Designing a minibinder against a YkgJ family cysteine cluster protein

The binder covers a surface built from short stretches of helix and several neighbouring loops on the YkgJ family cysteine cluster protein of Paludibacterium denitrificans. It has 74 residues, and both of its helices reach the target. Every structure and binding outcome here comes from computation, with no experimental measurement behind it.

Target sequence: MNELIRTAKQPPCDEVSQEPLAQRNIQTAKANSEKFTAAIPAKIKQREDTIQRQLSLENASAFSKLRKLYHLLNELGAIAAPYIACGKGCSACCHMNVMVSQLEVALIEKEVGARPAPLQGSRVHNLETFNGVPCPFLTDGACSIYEVRPFACRKHMNFDSSAYWCAPDRSHKVEMPLVEYSSAESAYLGLTRIWGNGCFADIRDFFPLTVQS

Starting binder: DDDEDDEDAEIEFDEELDEFQREMMSNYNDMQKLLRYLKSKDDSEEFEEFEKEMNAFFGIFLSFIDEMREELDQ

Co-folded model of the target and the binder:
Amino acid sequence: MNELIRTAKQPPCDEVSQEPLAQRNIQTAKANSEKFTAAIPAKIKQREDTIQRQLSLENASAFSKLRKLYHLLNELGAIAAPYIACGKGCSACCHMNVMVSQLEVALIEKEVGARPAPLQGSRVHNLETFNGVPCPFLTDGACSIYEVRPFACRKHMNFDSSAYWCAPDRSHKVEMPLVEYSSAESAYLGLTRIWGNGCFADIRDFFPLTVQS
Amino acid sequence: DDDEDDEDAEIEFDEELDEFQREMMSNYNDMQKLLRYLKSKDDSEEFEEFEKEMNAFFGIFLSFIDEMREELDQ
Repeated sequence: MNELIRTAKQPPCDEVSQEPLAQRNIQTAKANSEKFTAAIPAKIKQREDTIQRQLSLENASAFSKLRKLYHLLNELGAIAAPYIACGKGCSACCHMNVMVSQLEVALIEKEVGARPAPLQGSRVHNLETFNGVPCPFLTDGACSIYEVRPFACRKHMNFDSSAYWCAPDRSHKVEMPLVEYSSAESAYLGLTRIWGNGCFADIRDFFPLTVQS
Repeated sequence: DDDEDDEDAEIEFDEELDEFQREMMSNYNDMQKLLRYLKSKDDSEEFEEFEKEMNAFFGIFLSFIDEMREELDQ
């Protein structure tokens, strides 16, 4: 059974991360991540542990498999809800890099009619590249494609008691617990790589702000 | 008979390749976090240029992985 929560490997510590407030928030986040892990029903934990093999063996379309991954992540997100700060009015992750696959982009086009820019290959950005730049689908403080939001948006969890450390000028100064769904993430990569040209990029590479409204 | 064994081996190899890609992407993200931190302490253009070249190289790596999977599936 794979561990679901990891801290990032030891990065250089910013002086701010050593301050008593930051340390308390980090410990709060660690405690909440442990409560989340303990709250996961055994059947759901087993589904996450085995979904890579399940989808590898399943004879279904790429969209069907992607929706099964999305459904699993939604169930996990619902279990996490009492232990995360992510909630009403929280759009912090919509102002950060959002890595998406061409398969997910195709699903967005299918479901909401947004036409993506064609890309010839993957694009990788510095972590700060889109800090403070709203996602093309953030409309009036809400995601306009919520039902088809990407895998990354479903996986993102802030286990702190507030969004304070999600702010663009602070998010790089602390290391918070991260969810790692090893089987689901591997299944996602395998599925998305074999569809189309398999490229990954930021959602803004596929949907520049001047293309959709 | 032999078809079932061949399919299991291909699935296991594809799964191992996907795990390798996942681990490499995770390691790369950790490297990006380190560079983000270093740039916050020193605004040298050399860190910016190094990071740009590193990102381009990792993009080529991802494209190579995609090609490797396509060739094996043929």

The binder's first helix runs from the target's Gln52, Ser186 and Arg193 across to the loops bearing Asp14 and His172. Its second helix passes the target's Asn126, Val124 and Arg193. Replacements always refer to the binder.

1. The first candidate combines D30R and I65V. Asp30 grazes the target's Ala8 and Lys9, while Ile65 rests against target Arg193. The pair is predicted to be highly detrimental to binding, and the starting design stays. No reliable complex emerges, so either the reversed charge near Lys9 or the smaller side chain could be responsible.

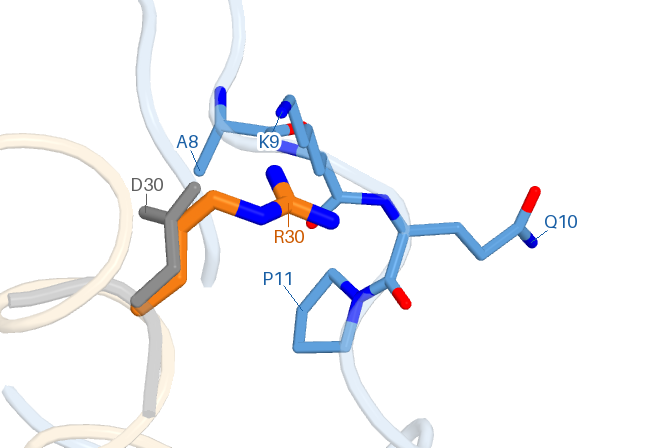
D30R overlaid on the earlier pose near target Ala8 and Lys9, with the old side chain gray, the new one orange and target residues blue. Each close-up shows one of several predicted models, with close polar atoms joined by dashes; only those that persist from model to model count as bonds in the text.

2. E19D shortens a first-helix glutamate that packs against and hydrogen-bonds to target Ser186. This variant is predicted to bind more avidly, and it becomes the best design so far. Asp19 bonds to both Ser186 and Gln52 of the target, and binder Arg22 gains a bond to the backbone of target Ser182. The shorter carboxylate seems better placed to bridge two polar partners.

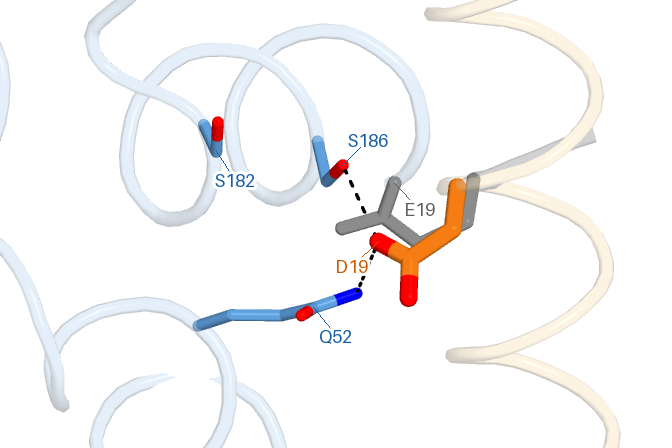
E19D with target Gln52, Ser182 and Ser186.

3. E15L replaces a glutamate that lies against target Gln52, forms a salt bridge with Arg53 and hydrogen-bonds to Ser56. The predicted consequence for complex formation is essentially nil, and Glu15 stays. Leucine keeps the packing and a backbone bond to Gln52, while binder Glu12 takes over the salt bridge, perhaps offsetting the lost polar contacts.

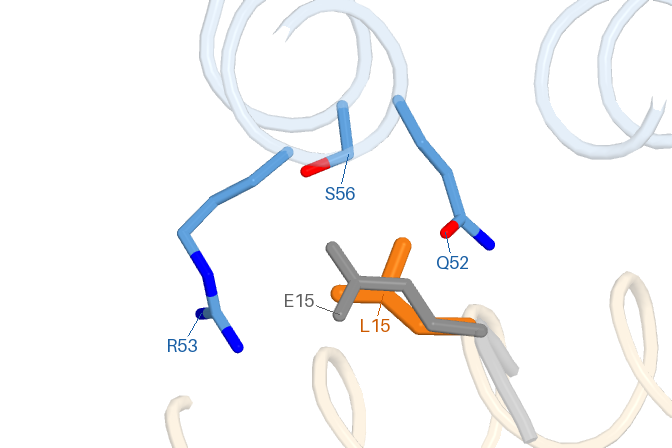
E15L with target Gln52, Arg53 and Ser56.

4. I11R comes with D66Q. Ile11 only brushes the target's Arg53, Ser56 and Leu57, and Asp66, in the second helix, leans on target Arg193. The candidate is modelled as a stronger binder, and both replacements are carried forward. Arg11 settles against the target's Ser56 and Leu57, and Gln66 against its Asn197 and Gly198. Longer side chains may cover these edges better, though their separate contributions are unknown.

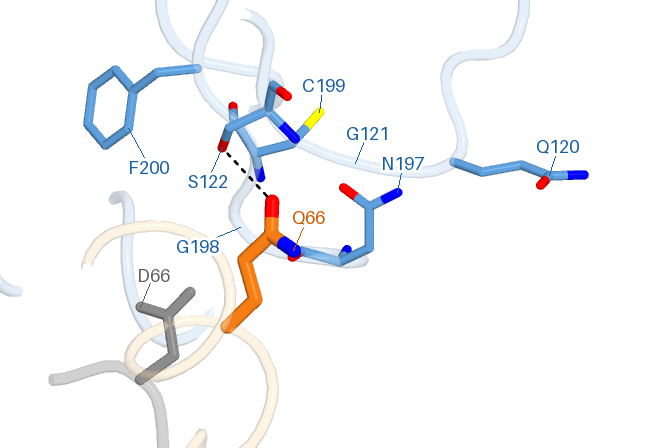
D66Q with target Asn197, Gly198 and Phe200.

5. E71I alters a residue near the end of the second helix that has no lasting contact with the target. Predicted affinity hardly moves, and the replacement is left behind. Isoleucine makes no steady contact either, which probably explains the indifference.

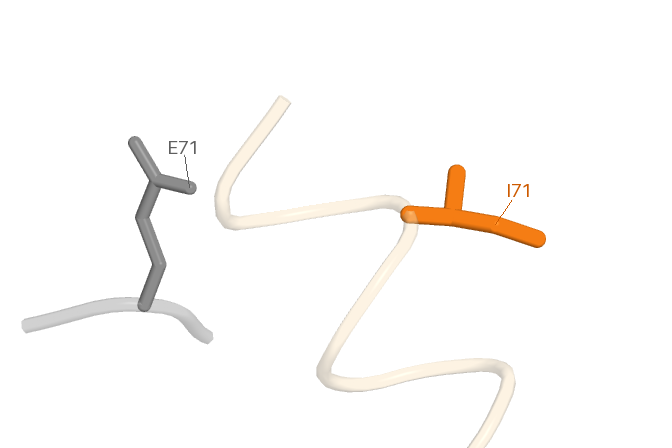
E71I with the old binder overlaid on the new pose and no target residue near enough to draw.

6. This candidate carries D19N, R22S, K39E and L62M. Asp19 bonds to target Gln52 and Ser186, and Arg22 to Ser182 and Ser186. Lys39 pairs with target Glu128, and Leu62 skims Ser122 and Val124. The set is predicted to harm binding severely and is discarded. The model finds no dependable placement for the binder. Losing arginine's reach and putting an acid opposite Glu128 are both plausible causes, but neither is tested alone.

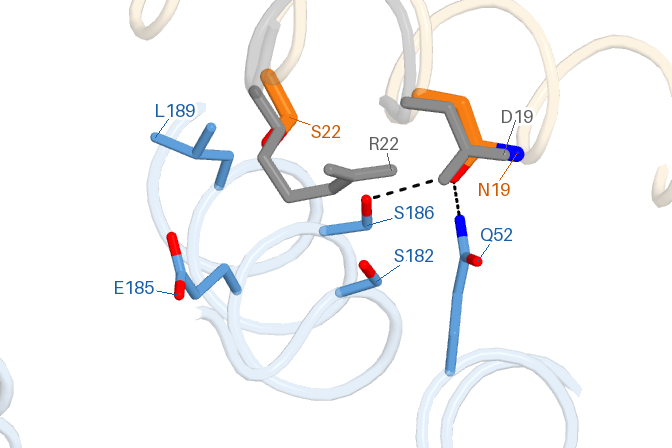
R22S and D19N with target Gln52, Ser182, Glu185 and Ser186.

7. R11E, R22A, M25F and Y28H all fall in the first helix. Arg11 sits on target Ser56 and Leu57, Arg22 spans Ser182 to Leu189, Met25 meets Leu189, and Tyr28 meets Val124. The variant is expected to bind far less avidly than the best design so far, which stands. The binder shifts, and although Phe25 reaches target Met99 and Phe200 and His28 stays on Val124, Glu11 and Ala22 scarcely reach the surface. Both candidates lacking Arg22 fare badly, suggesting that it matters, though each has other replacements.

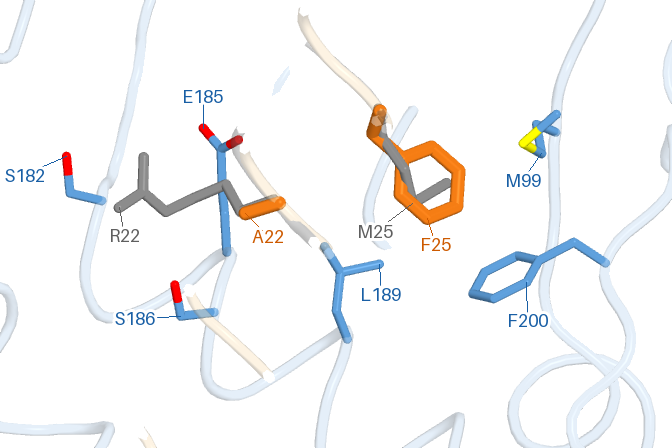
R22A and M25F with target Met99, Ser186, Leu189 and Phe200.

8. Next come D18N, R36S, D43P and G59V. Asp18 touches target Ser186 and pairs with Arg193, and Arg36 lies against target Glu128 and His172. Asp43, in the binder's loop, has no steady partner, and Gly59 just approaches target Val124. The computed result is a gain in binding, and all four are carried forward. Asn18 hydrogen-bonds to the target's Gln52, Arg193 and Ser186 backbone, as suits an amide that can both donate and accept. Val59 packs against Val124, Ser36 meets target Leu127, and Pro43 stays clear. Binder Tyr37 and Ser40 now reach target His172, possibly using room vacated by the arginine. No single replacement can be given the credit.

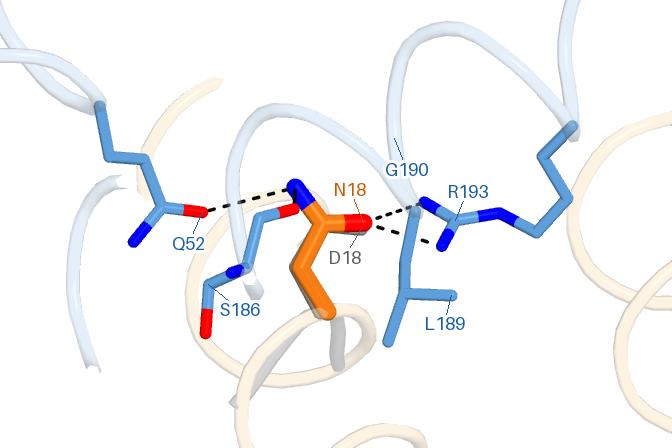
D18N with target Gln52, Ser186 and Arg193.

9. D30E is paired with L62P. At this stage Asp30 forms a salt bridge with target Arg6, and Leu62 rests on target Phe200. The candidate is modelled as an equally effective binder and is not adopted. Glu30 gives up the bridge and sits near the like-charged target Glu175, while Pro62 touches Arg193 and Phe200. Packing gained elsewhere may compensate, but the contacts do not explain why a helical proline is tolerated.

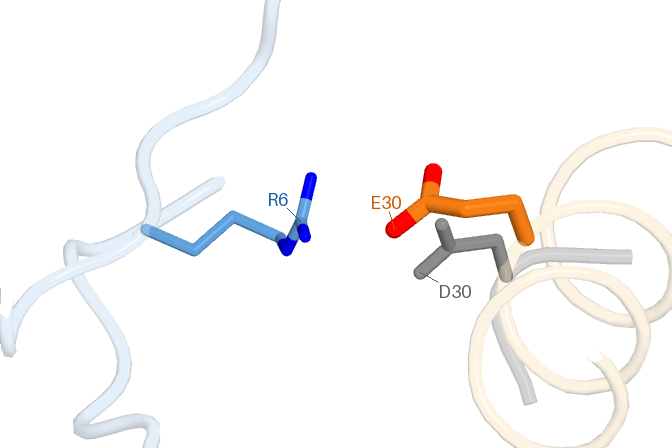
D30E with target Arg6.

10. K41Y replaces the lysine that pairs with target Asp14 at the end of the first helix. Predicted affinity falls sharply, so Lys41 stays. No trustworthy complex is obtained. As this is the only replacement, the position appears to need its positive charge, or to have no room for a ring.

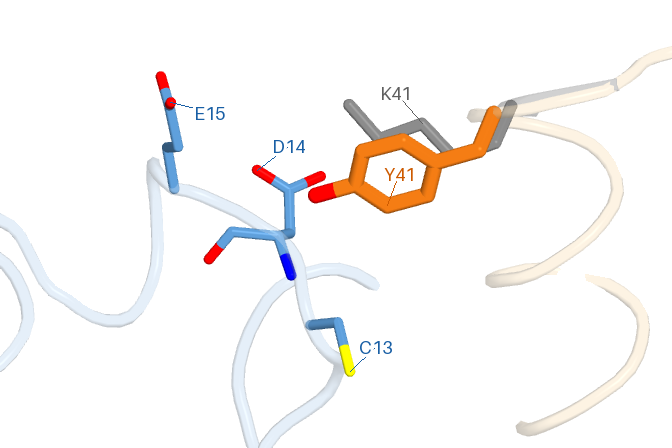
K41Y overlaid on the earlier pose near target Cys13, Asp14 and Glu15.

11. N18H, Y28F, K33Y and S40L arrive together. Asn18 bonds to target Gln52, Ser186 and Arg193, Tyr28 contacts Val124, Lys33 skirts Leu127, His172 and Glu175, and Ser40 bonds to His172. The combination is predicted to be detrimental and is dropped. All four new side chains pack against the target, but His18 and Leu40 lack their predecessors' hydrogen bonds, and binder Asp19 and Gln21 each lose one too. Packing seems a poor substitute for these polar links.

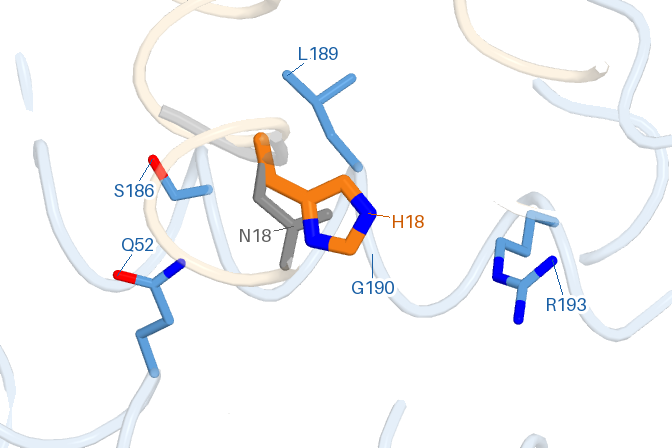
N18H with target Gln52, Ser186, Gly190 and Arg193.

12. E51T changes a second-helix glutamate that hydrogen-bonds to target Asn126 while lying close to the like-charged Glu128. The variant is predicted to bind less avidly, and Glu51 is retained. Threonine hardly reaches Asn126, and binder Tyr37 and Ser40 lose target His172. Reaching Asn126 apparently matters more than relieving the repulsion.

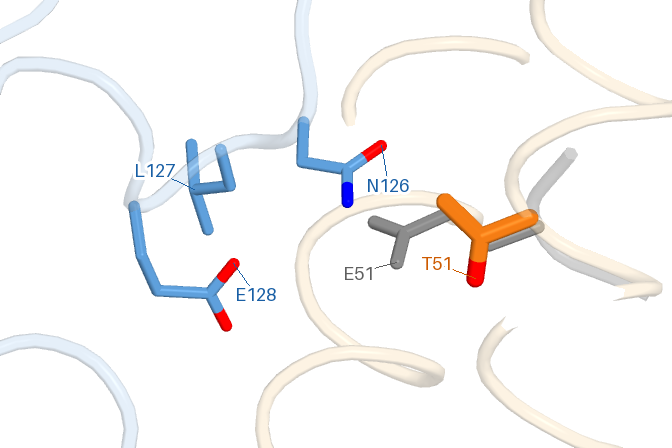
E51T with target Asn126, Leu127 and Glu128.

13. L17Y and L62V replace leucines lying against target Arg193 and Phe200, respectively. The computed effect on complex formation is a loss, and both leucines stay. The new residues keep the same partners, but binder Glu15 loses its bond to target Ser56, and Asn18 its bond to the Ser186 backbone. A small change in seating may be to blame, from either replacement.

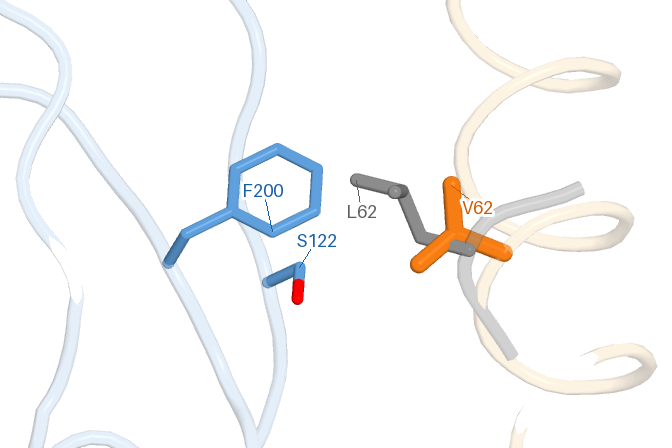
L62V with target Ser122 and Phe200.

14. Y28L removes the aromatic ring that rests on target Val124. The candidate is predicted to bind about equally well, and Tyr28 remains. Leucine only grazes the valine, so the ring seems dispensable, perhaps because binder Phe58 and Val59 also cover that spot.

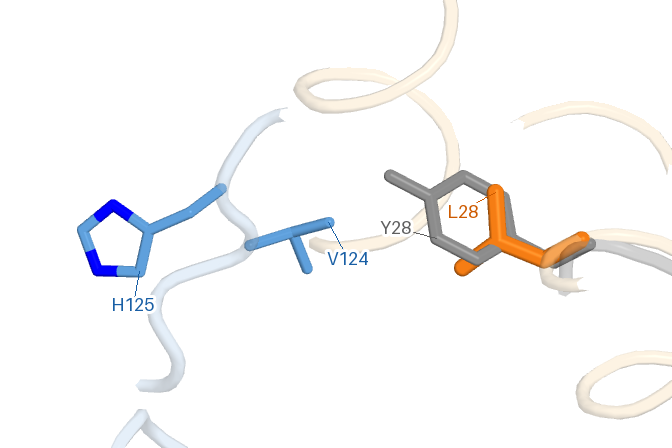
Y28L with target Val124 and His125.

15. D19P replaces the aspartate bridging target Gln52 and Ser186. Modelled affinity drops steeply, and the replacement is rejected. No convincing bound arrangement is found. Proline cannot make those side-chain hydrogen bonds and may also distort the first helix.

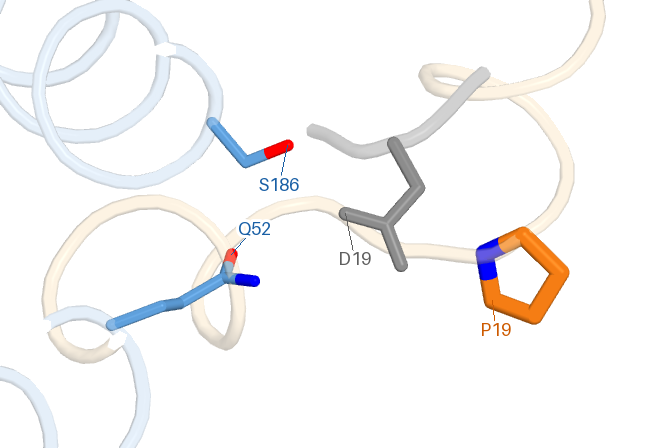
D19P overlaid on the earlier pose near target Gln52 and Ser186.

16. E15L returns with K33R. Glu15 contacts target Gln52, Arg53 and Ser56, while Lys33 lightly touches target Leu127, His172 and Glu175. The pair is predicted to be neutral for binding, and neither is kept. Leu15 retains Gln52, and Arg33 lies against target Ala8 and Leu127. Binder Glu12 again picks up Arg53, which may cushion the change.

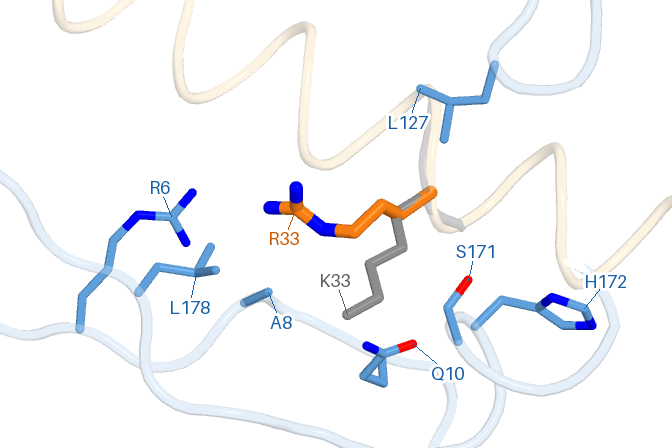
K33R with target Ala8, Leu127 and His172.

17. K33R is now made alone, replacing the same loosely engaged lysine. The variant is expected to bind about as well as the best design so far, which is unchanged. Arg33 here hydrogen-bonds to the backbone of target Ser171 and Val174. Its different partners in the two candidates suggest a mobile side chain that adds little.

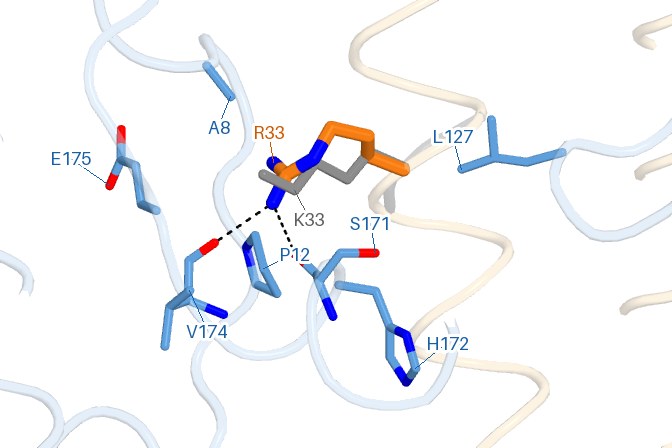
K33R with target Ser171, His172 and Val174.

The best design overall is candidate 8, carrying I11R, D18N, E19D, R36S, D43P, G59V and D66Q. It has a confidently modelled interface and is predicted to bind far better than the starting design.

Final binder: DDDEDDEDAEREFDEELNDFQREMMSNYNDMQKLLSYLKSKDPSEEFEEFEKEMNAFFVIFLSFIQEMREELDQ

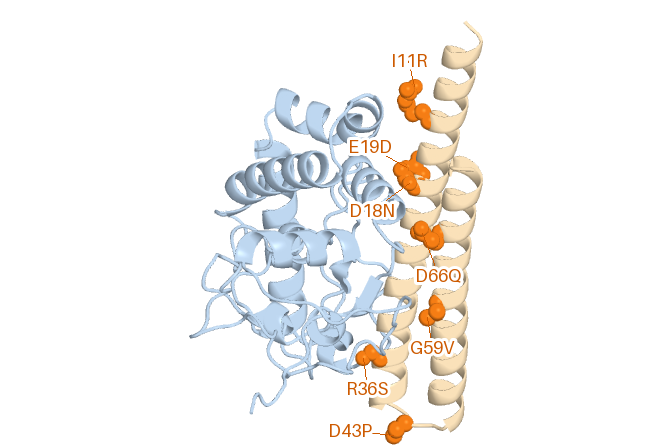
The final complex, with the target pale blue, the binder pale orange and side chains that differ from the start as orange spheres.

The predictions favor a hydrogen-bonding cluster facing the target's Gln52, Ser182, Ser186 and Arg193. Aspartate at binder position 19 has the most direct support, while Asn18 and Arg22 are supported by candidates with several replacements. Further along, the models favor lysine at 41 opposite target Asp14, and a polar side chain at 51 long enough to reach target Asn126. The preferred design also sets Lys39 against target Glu128 and Ser40 against His172, with nonpolar side chains at 25, 58, 59 and 62 covering target Leu189, Val124 and Phe200.

Binder positions 15, 28, 33 and 71 tolerate the replacements made singly there, with no predicted benefit. The models argue against proline at 19, tyrosine at 41 and threonine at 51 and, less directly, against shortening Arg22 or trading the hydrogen bonds at 18 and 40 for bulk.